Tuning a minibinder against an algal glycosyl transferase domain

The target is a protein from the green algal order Sphaeropleales that contains a glycosyl transferase family 28 C-terminal domain.

Target sequence: MVQTRGQRSVFVTVGTTKFEALIKAVDTPEFAAALAAKGYSQLIIQKGAGEYVPCKLLPAGATSAEHASGLKVQYFDFSPSLSEYISSAALIISHAGSGSIFETLHAGKPLIVVPNPLLMDNHQAELGNHLAAMQAVVCAAPDELLSAVTSLDTSQLKPFPAKNACGIIEKVDDFMGRHRATS

The binder is a three-helix design of 68 residues.

Starting sequence: SQEIEDAKKLAEELRADIEEAKKEGYSEDFIAALQEFVSLLDEMVKNGRSEGLLEKMSETELRIMLAQ

Computed backbone of the complex, before any changes:
């Protein structure tokens, strides 16, 4: 038996937030079929703080199963680190948190950013639209996500730039790493 | 605090880096994003940290990376 290295996973994350509209948008047979048609074999969902569980792609009580589309589906609420999910993924679908966007793009992964339409005072849509205008991501509302995946061509996304040789970006990143986590 | 001292030191270093980056032909978008990050560091020195300030700094860091 050959150990497969051909798993092409899609990682959906809302971080620690509640974003049930995104979870519901990915929890449909149509979405699973669209992913399978694009050659993805796995869908991993971090659903965060919301109460909605994927019930259209998974049997009651299951946190993972193979769906009829052939897609292996699983979900979880939280993880102490998302780095393995991100590094293993072929595509990330993420809420519009700047930390999640940065980590995904720094890992060199194709990204669909999904702003939360229920957030009244945040700039998520502006950030997502700006990044999409730069061709760094696809930006899609939850109700646009199926068509965004169906039409997705990751070869048209610009790669995230490498750090420059003078170390300017390293100094900024080092400061942010030391002080972002301080409480 | 150490955070304020680190912010002051980085702001000074980045001001010098910005002038050098202009000479080396980095894009205007890259330079502008760096200048904005320096402004946010100066705000931190003056007013201390806040969640809103840190969020703006994180967004600006992303713009720096994308504009190079």
């Amino acid at each position: 038996m050959v150990q497969t290295r051909g798993q092409r996973s899609v990682f959906v994350t809302v971080g620690t937030t509640k974003f049930e509209a995104l979870i519901k948008a990915v929890d449909t047979p149509e979405f699973a079929a669209a992913l399978a048609a694009k050659g993805y074999s796995q869908l991993i969902i971090q659903k965060g703080a919301g109460e909605y569980v994927p019930c259209k792609l998974l049997p009651a009580g299951a946190t993972s199963a193979e769906h009829a589309s052939g897609l292996k589906v699983q979900y979880f609420d939280f993880s102490p680190s998302l780095s393995e999910y991100i590094s293993s993924a072929a595509l990330i679908i993420s809420h519009a948190g700047s930390g999640s966007i940065f980590e995904t793009l720094h890992a060199g992964k194709p990204l669909i950013v999904v702003p939360n339409p229920l957030l009244m005072d945040n700039h998520q849509a502006e950030l997502g639209n700006h990044l999409a205008a730069m061709q760094a991501v696809v930006c899609a509302a939850p109700d646009e996500l199926l068509s965004a995946v169906t039409s997705l061509d990751t070869s048209q996304l610009k790669p995230f730039p490498a750090k420059n040789a003078c170390g300017i970006i390293e100094k900024v990143d080092d400061f942010m790493g030391r002080h972002r986590a301080t409480s | 605090s150490q955070e304020i001292e680190d912010a002051k030191k980085l702001a000074e270093e980045l001001r010098a880096d910005i002038e050098e980056a202009k000479k080396e032909g980095y894009s205007e978008d890259f330079i502008a994003a760096l200048q904005e990050f320096v402004s946010l560091l100066d705000e931190m020195v003056k007013n201390g940290r806040s969640e809103g300030l840190l969020e703006k700094m994180s967004e600006t860091e992303l713009r720096i990376m994308l504009a190079q």

The site is largely helical, with a greasy stretch at the target's Ile168, Ile169, Val172, Phe175 and Met176, charged residues alongside, and another patch around Phe102. Below, residues numbered up to 68 are the binder's, and higher numbers are the target's. All structures and binding effects here, however plausible, are computed rather than measured. Each trial is built on and compared with the template, the best design so far.

The first trial changes Glu61 to Leu in helix 3, and the variant is predicted to bind better. The glutamate forms a salt bridge with the target's Arg180 but sits near the like-charged Asp173. Leucine gives up that bridge and Phe102 while staying against Val172 and Met176, so relief from repulsion may explain the gain. This becomes the template.

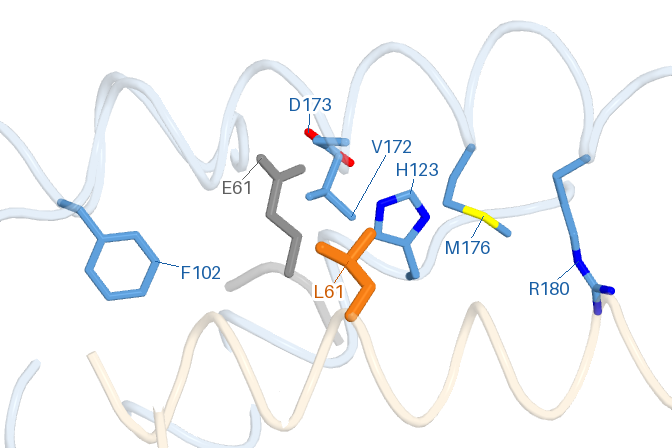
Glu61 to Leu near Phe102, Asp173 and Arg180, with the old side chain gray, the new one orange and target residues blue. These views use one predicted model apiece and draw its polar contacts as dashes; the discussion ignores those that don't recur across predictions.

Next come Phe37 to Trp in helix 2 and Leu62 to Lys in helix 3. Against the template, this variant is expected to bind more weakly. Tryptophan keeps Val172 and Met176 and adds Phe175, while lysine trades a hydrophobic contact with Leu127 for His123 and a salt bridge to Glu126. Either the bulk or the charge could be costly, and neither is kept.

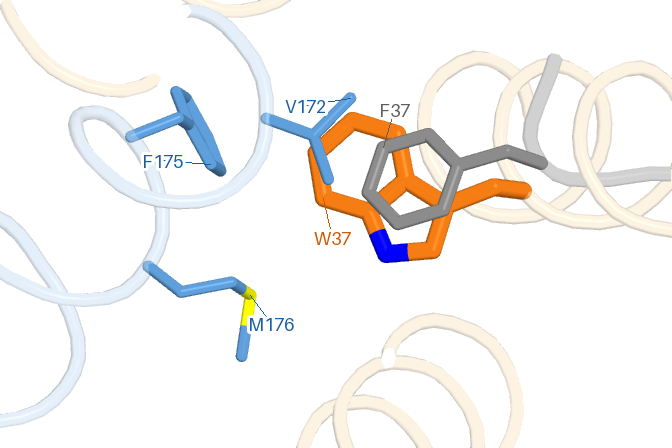
Phe37 to Trp beside Val172, Phe175 and Met176.

Leu10 to Ser in helix 1, with Leu61 to Gln, is predicted to enhance affinity. Serine loses Lys171 and only grazes Phe175. Glutamine regains Phe102 and hydrogen bonds to both Asp173 and Arg180, as a neutral amide that both donates and accepts can. That is an appealing explanation, though the pair shares the credit. Both enter the template.

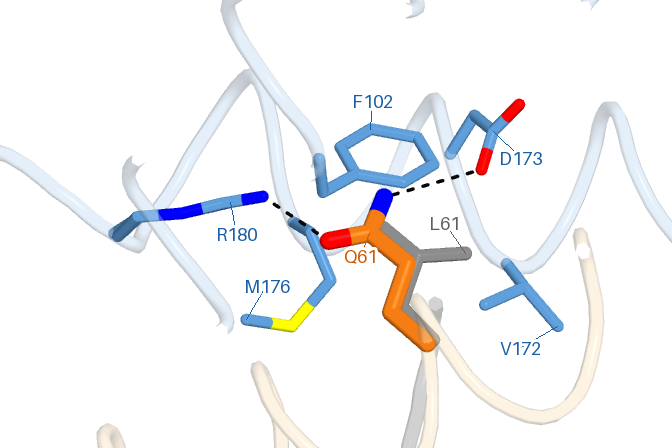
Leu61 to Gln among Phe102, Asp173 and Arg180, with the old binder laid onto the new pose.

Once Arg49 to Asn and Gln68 to Met are introduced, both outside the helices, the modelled interaction stays about the same. Asparagine drops the arginine's hydrogen bonds to Thr182 and the His179 backbone, and methionine rests on Ile169 as glutamine does. These contacts may matter little, or the effects may cancel. The template stands.

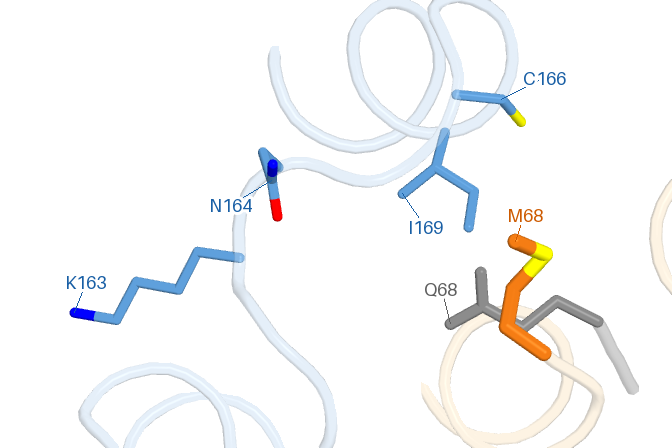
Gln68 to Met near Asn164, Cys166 and Ile169.

Taken together, Glu13 to Thr in helix 1 and Leu66 to Ile in helix 3 appear to favor binding in the prediction. Threonine settles against Lys171, which the glutamate hardly reaches. Isoleucine keeps Leu131 and Phe160 and adds His130 and Met134, perhaps because its branching fits this mostly greasy patch. Both are carried forward.

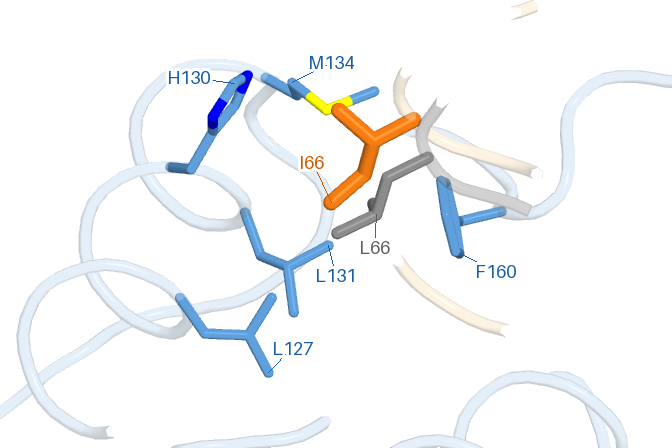
Leu66 to Ile beside His130, Leu131, Met134 and Phe160.

Per the model, Asp17 to Asn in helix 1, with Gln61 to Asn, probably impairs recognition severely. At position 17, a salt bridge to Lys171 becomes a hydrogen bond. At 61, the shorter amide loses Phe102 and the bonds to Asp173 and Arg180. Lost charge, lost reach or both may be responsible, and the pair is dropped.

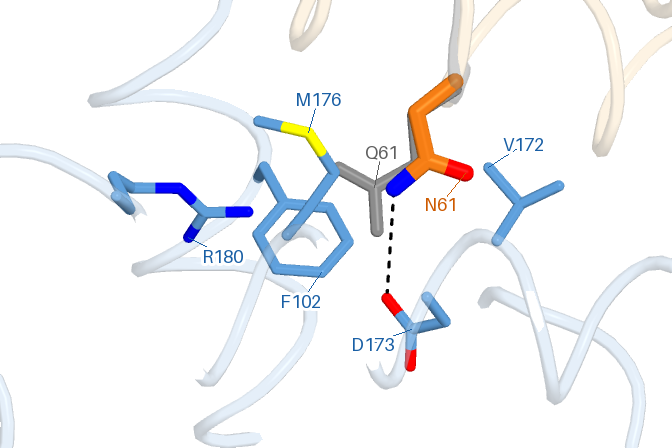
Gln61 to Asn near Phe102, Asp173 and Arg180.

With Asp17 to Glu and Phe37 to Ala, the computed binding is far worse. Glutamate preserves the Ile168 contact and the Lys171 salt bridge. Alanine loses Met176 and scarcely reaches Val172, which makes the missing ring the likelier cause. Neither change stays.

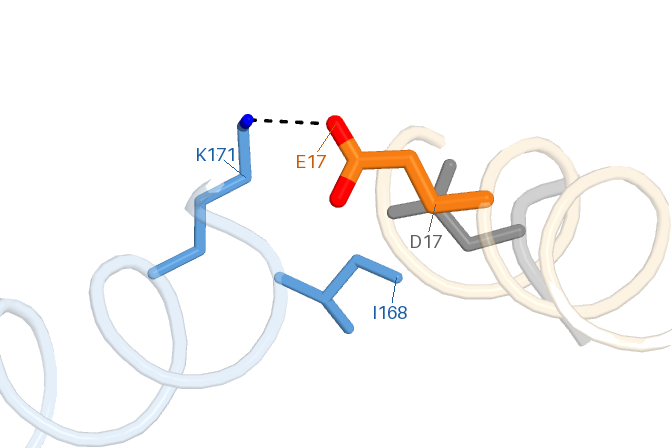
Asp17 to Glu beside Ile168 and Lys171.

Asp6 to Glu, in helix 1, is expected to bind about as well as the template. The longer acid leaves Phe175 but retains the salt bridge to Arg178 and the hydrogen bond to His179, suggesting that charge matters more here than length. Asp6 remains.

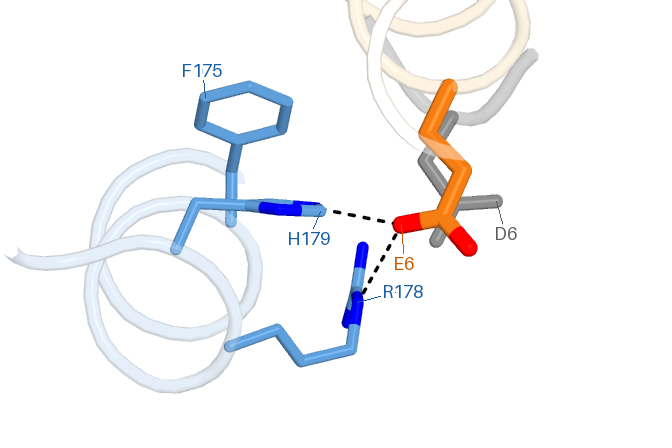
Asp6 to Glu near Phe175, Arg178 and His179.

Glu3 to Leu in helix 1, with Leu54 to Phe in helix 3, is classed by the prediction as affinity-reducing. Leu3 adds Phe175 to its His179 contact, and Phe54 presses against Phe175, Met176, His179 and Arg180, where leucine makes glancing contact at most. However, Met44 loses Phe175 and Arg49 its bond to His179, so the newcomers may crowd their neighbors. Both are discarded.

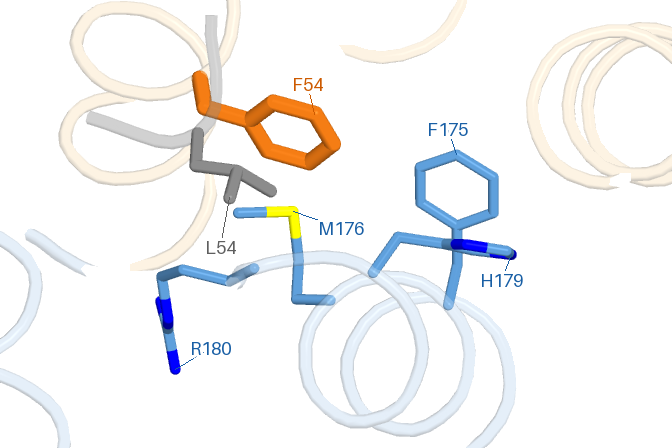
Leu54 to Phe among Phe175, Met176, His179 and Arg180.

When Asp6 to Asn joins Ile64 to Val in helix 3, the predicted interaction weakens. Asparagine still touches His179 but loses its hydrogen bond, the Arg178 salt bridge and Phe175. The smaller valine leaves Val172 and only brushes Ile169. Either loss could account for the result, and the template is unchanged.

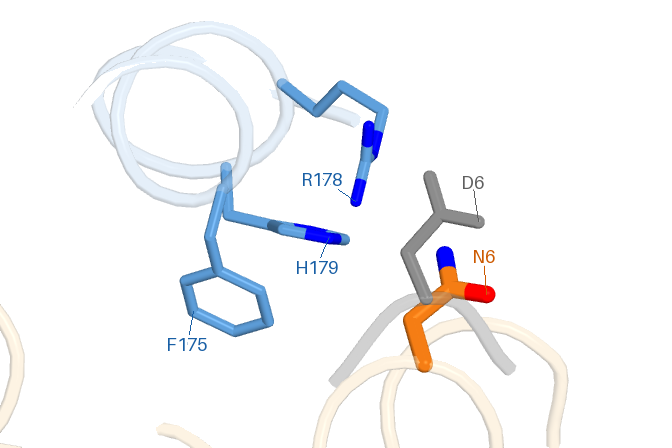
Asp6 to Asn beside Phe175, Arg178 and His179.

As a pair, Ser10 to Leu and Gln61 to His appear to strongly disfavor binding in the model. Leucine recovers its contacts with Lys171 and Phe175. Histidine keeps the Asp173 hydrogen bond but misses Arg180, possibly because a rigid ring cannot serve both. This reverses the earlier change at position 10 too, so the two positions still cannot be separated. Ser10 and Gln61 stay.

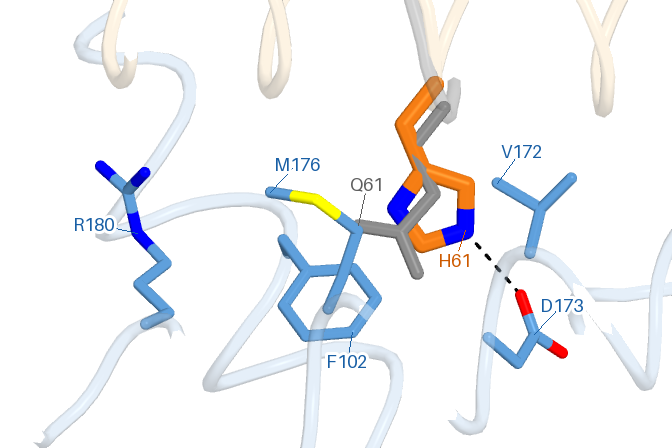
Gln61 to His near Phe102, Asp173 and Arg180.

According to the model, Phe37 to Leu probably does great harm to recognition. Leucine touches Val172 but no longer Met176, and the binder's Leu14 loses Val172 as well. This single change agrees with the alanine variant: being hydrophobic seems insufficient without the reach of the ring. Phe37 is retained.

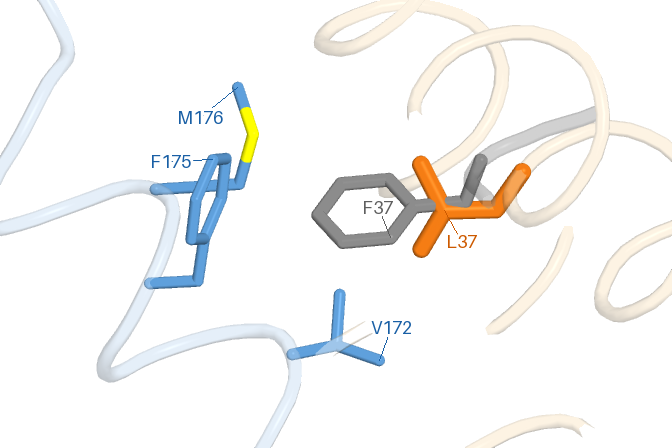
Phe37 to Leu beside Val172, Phe175 and Met176.

For Leu34 to Met in helix 2 with Ser58 to Gln in helix 3, the interface is predicted to bind worse. Methionine adds Val172 to the existing Ile168 contact. Glutamine lies against Arg180 but loses serine's hydrogen bond to it and the contact with Ser98, hinting that a small residue fits better. Neither is adopted.

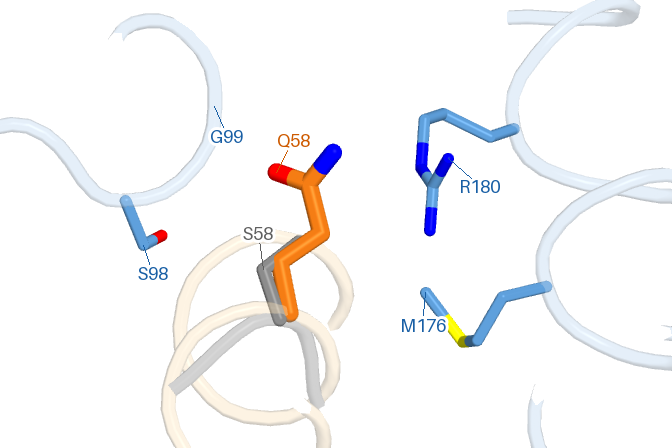
Ser58 to Gln near Ser98, Met176 and Arg180.

Ser58 to Arg with Leu62 to Gln is expected to bind far more weakly than the template. The model cannot place this binder reliably, so its new contacts are unknown. In the template, Ser58 bonds to Arg180 and Leu62 nestles among Ser98, Ile101, Phe102 and Leu127. A bulky positive charge beside Arg180 and a polar group in a greasy patch are both plausible problems. The template holds.

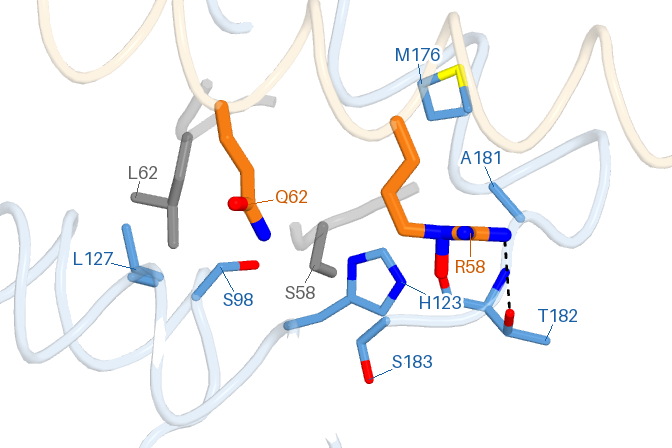
Ser58 to Arg and Leu62 to Gln, shown with Ser98, His123, Leu127 and Met176.

Glu3 to Val with Glu55 to Ser, the latter in helix 3, is computed to reduce affinity. Valine still touches His179, but serine loses the glutamate's backbone hydrogen bond to Ser98 and finds no lasting partner. That bond also vanishes in the neutral Asp6 to Glu trial, so it is an incomplete explanation. Both glutamates stay.

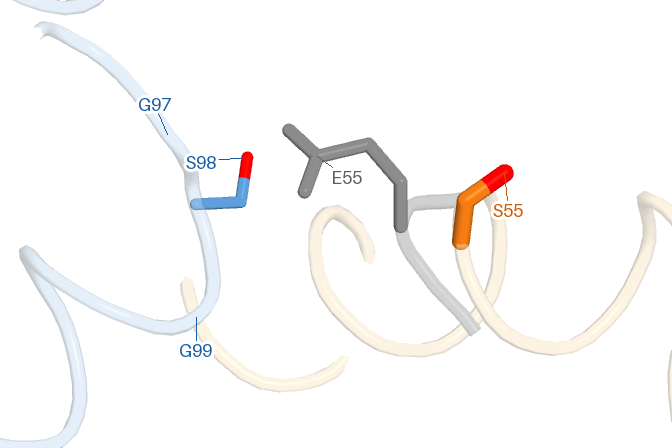
Glu55 to Ser beside Gly97, Ser98 and Gly99.

With Leu54 to Ile and Thr60 to Val introduced in helix 3, the modelled interaction strengthens. Isoleucine sits against Arg180, where leucine merely skims Met176, His179 and Arg180. Position 60 has no lasting target contact either way, so any contribution is presumably indirect. Both join the template.

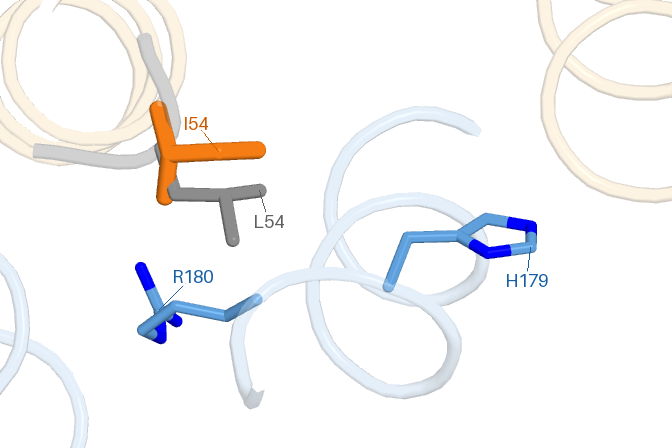
Leu54 to Ile near His179 and Arg180.

On its own, Phe30 to Leu in helix 2 appears to favor predicted binding. Both side chains touch Ile169, and the binder's Leu14 gains Ile168. The smaller residue may let the helices settle closer, though the contacts say little about why. The change is kept.

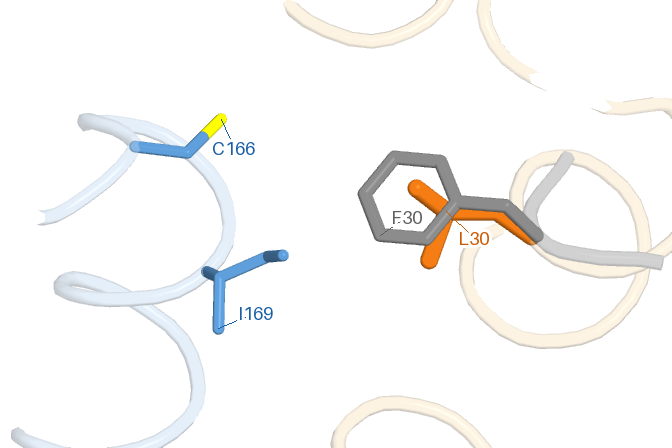
Phe30 to Leu beside Cys166 and Ile169.

That variant is the best overall, predicted to bind far better than the starting design and with a confidently modelled interface. It carries Ser10, Thr13, Leu30, Ile54, Val60, Gln61 and Ile66.

Final sequence: SQEIEDAKKSAETLRADIEEAKKEGYSEDLIAALQEFVSLLDEMVKNGRSEGLIEKMSEVQLRIMIAQ

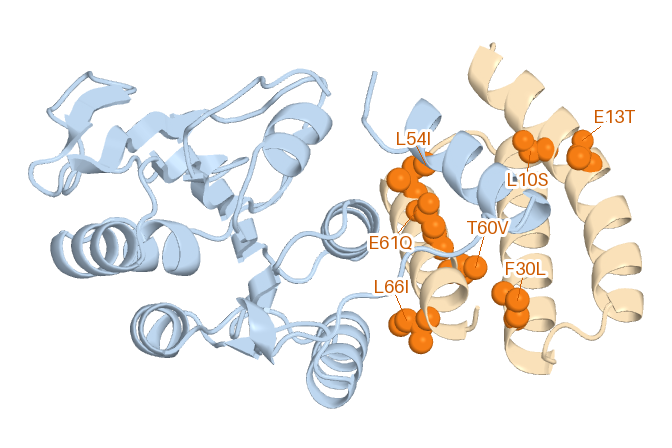
The final complex, with the target pale blue, the binder pale orange and side chains that differ from the start as orange spheres.

The predictions favor a binder that covers the target's greasy surface with well-sized hydrophobic side chains. The clearest evidence is for phenylalanine at 37, spanning Val172 and Met176, and leucine at 30, against Ile169. Paired changes also support leucine at 62 near Phe102, isoleucine at 64 over Ile169 and Val172, and isoleucine at 66 against Leu131 and Phe160.

Among polar positions, the favored designs put glutamine at 61 between Asp173 and Arg180, alongside serine at 10. They keep acids at 6 and 17 facing Arg178 and Lys171, and a small serine at 58. The predictions argue against an acid beside Asp173 and against shrinking Phe37. Less firmly, they discourage asparagine or histidine at 61, polar residues at 62, and extra bulk at 54 or 58, even where it adds contacts.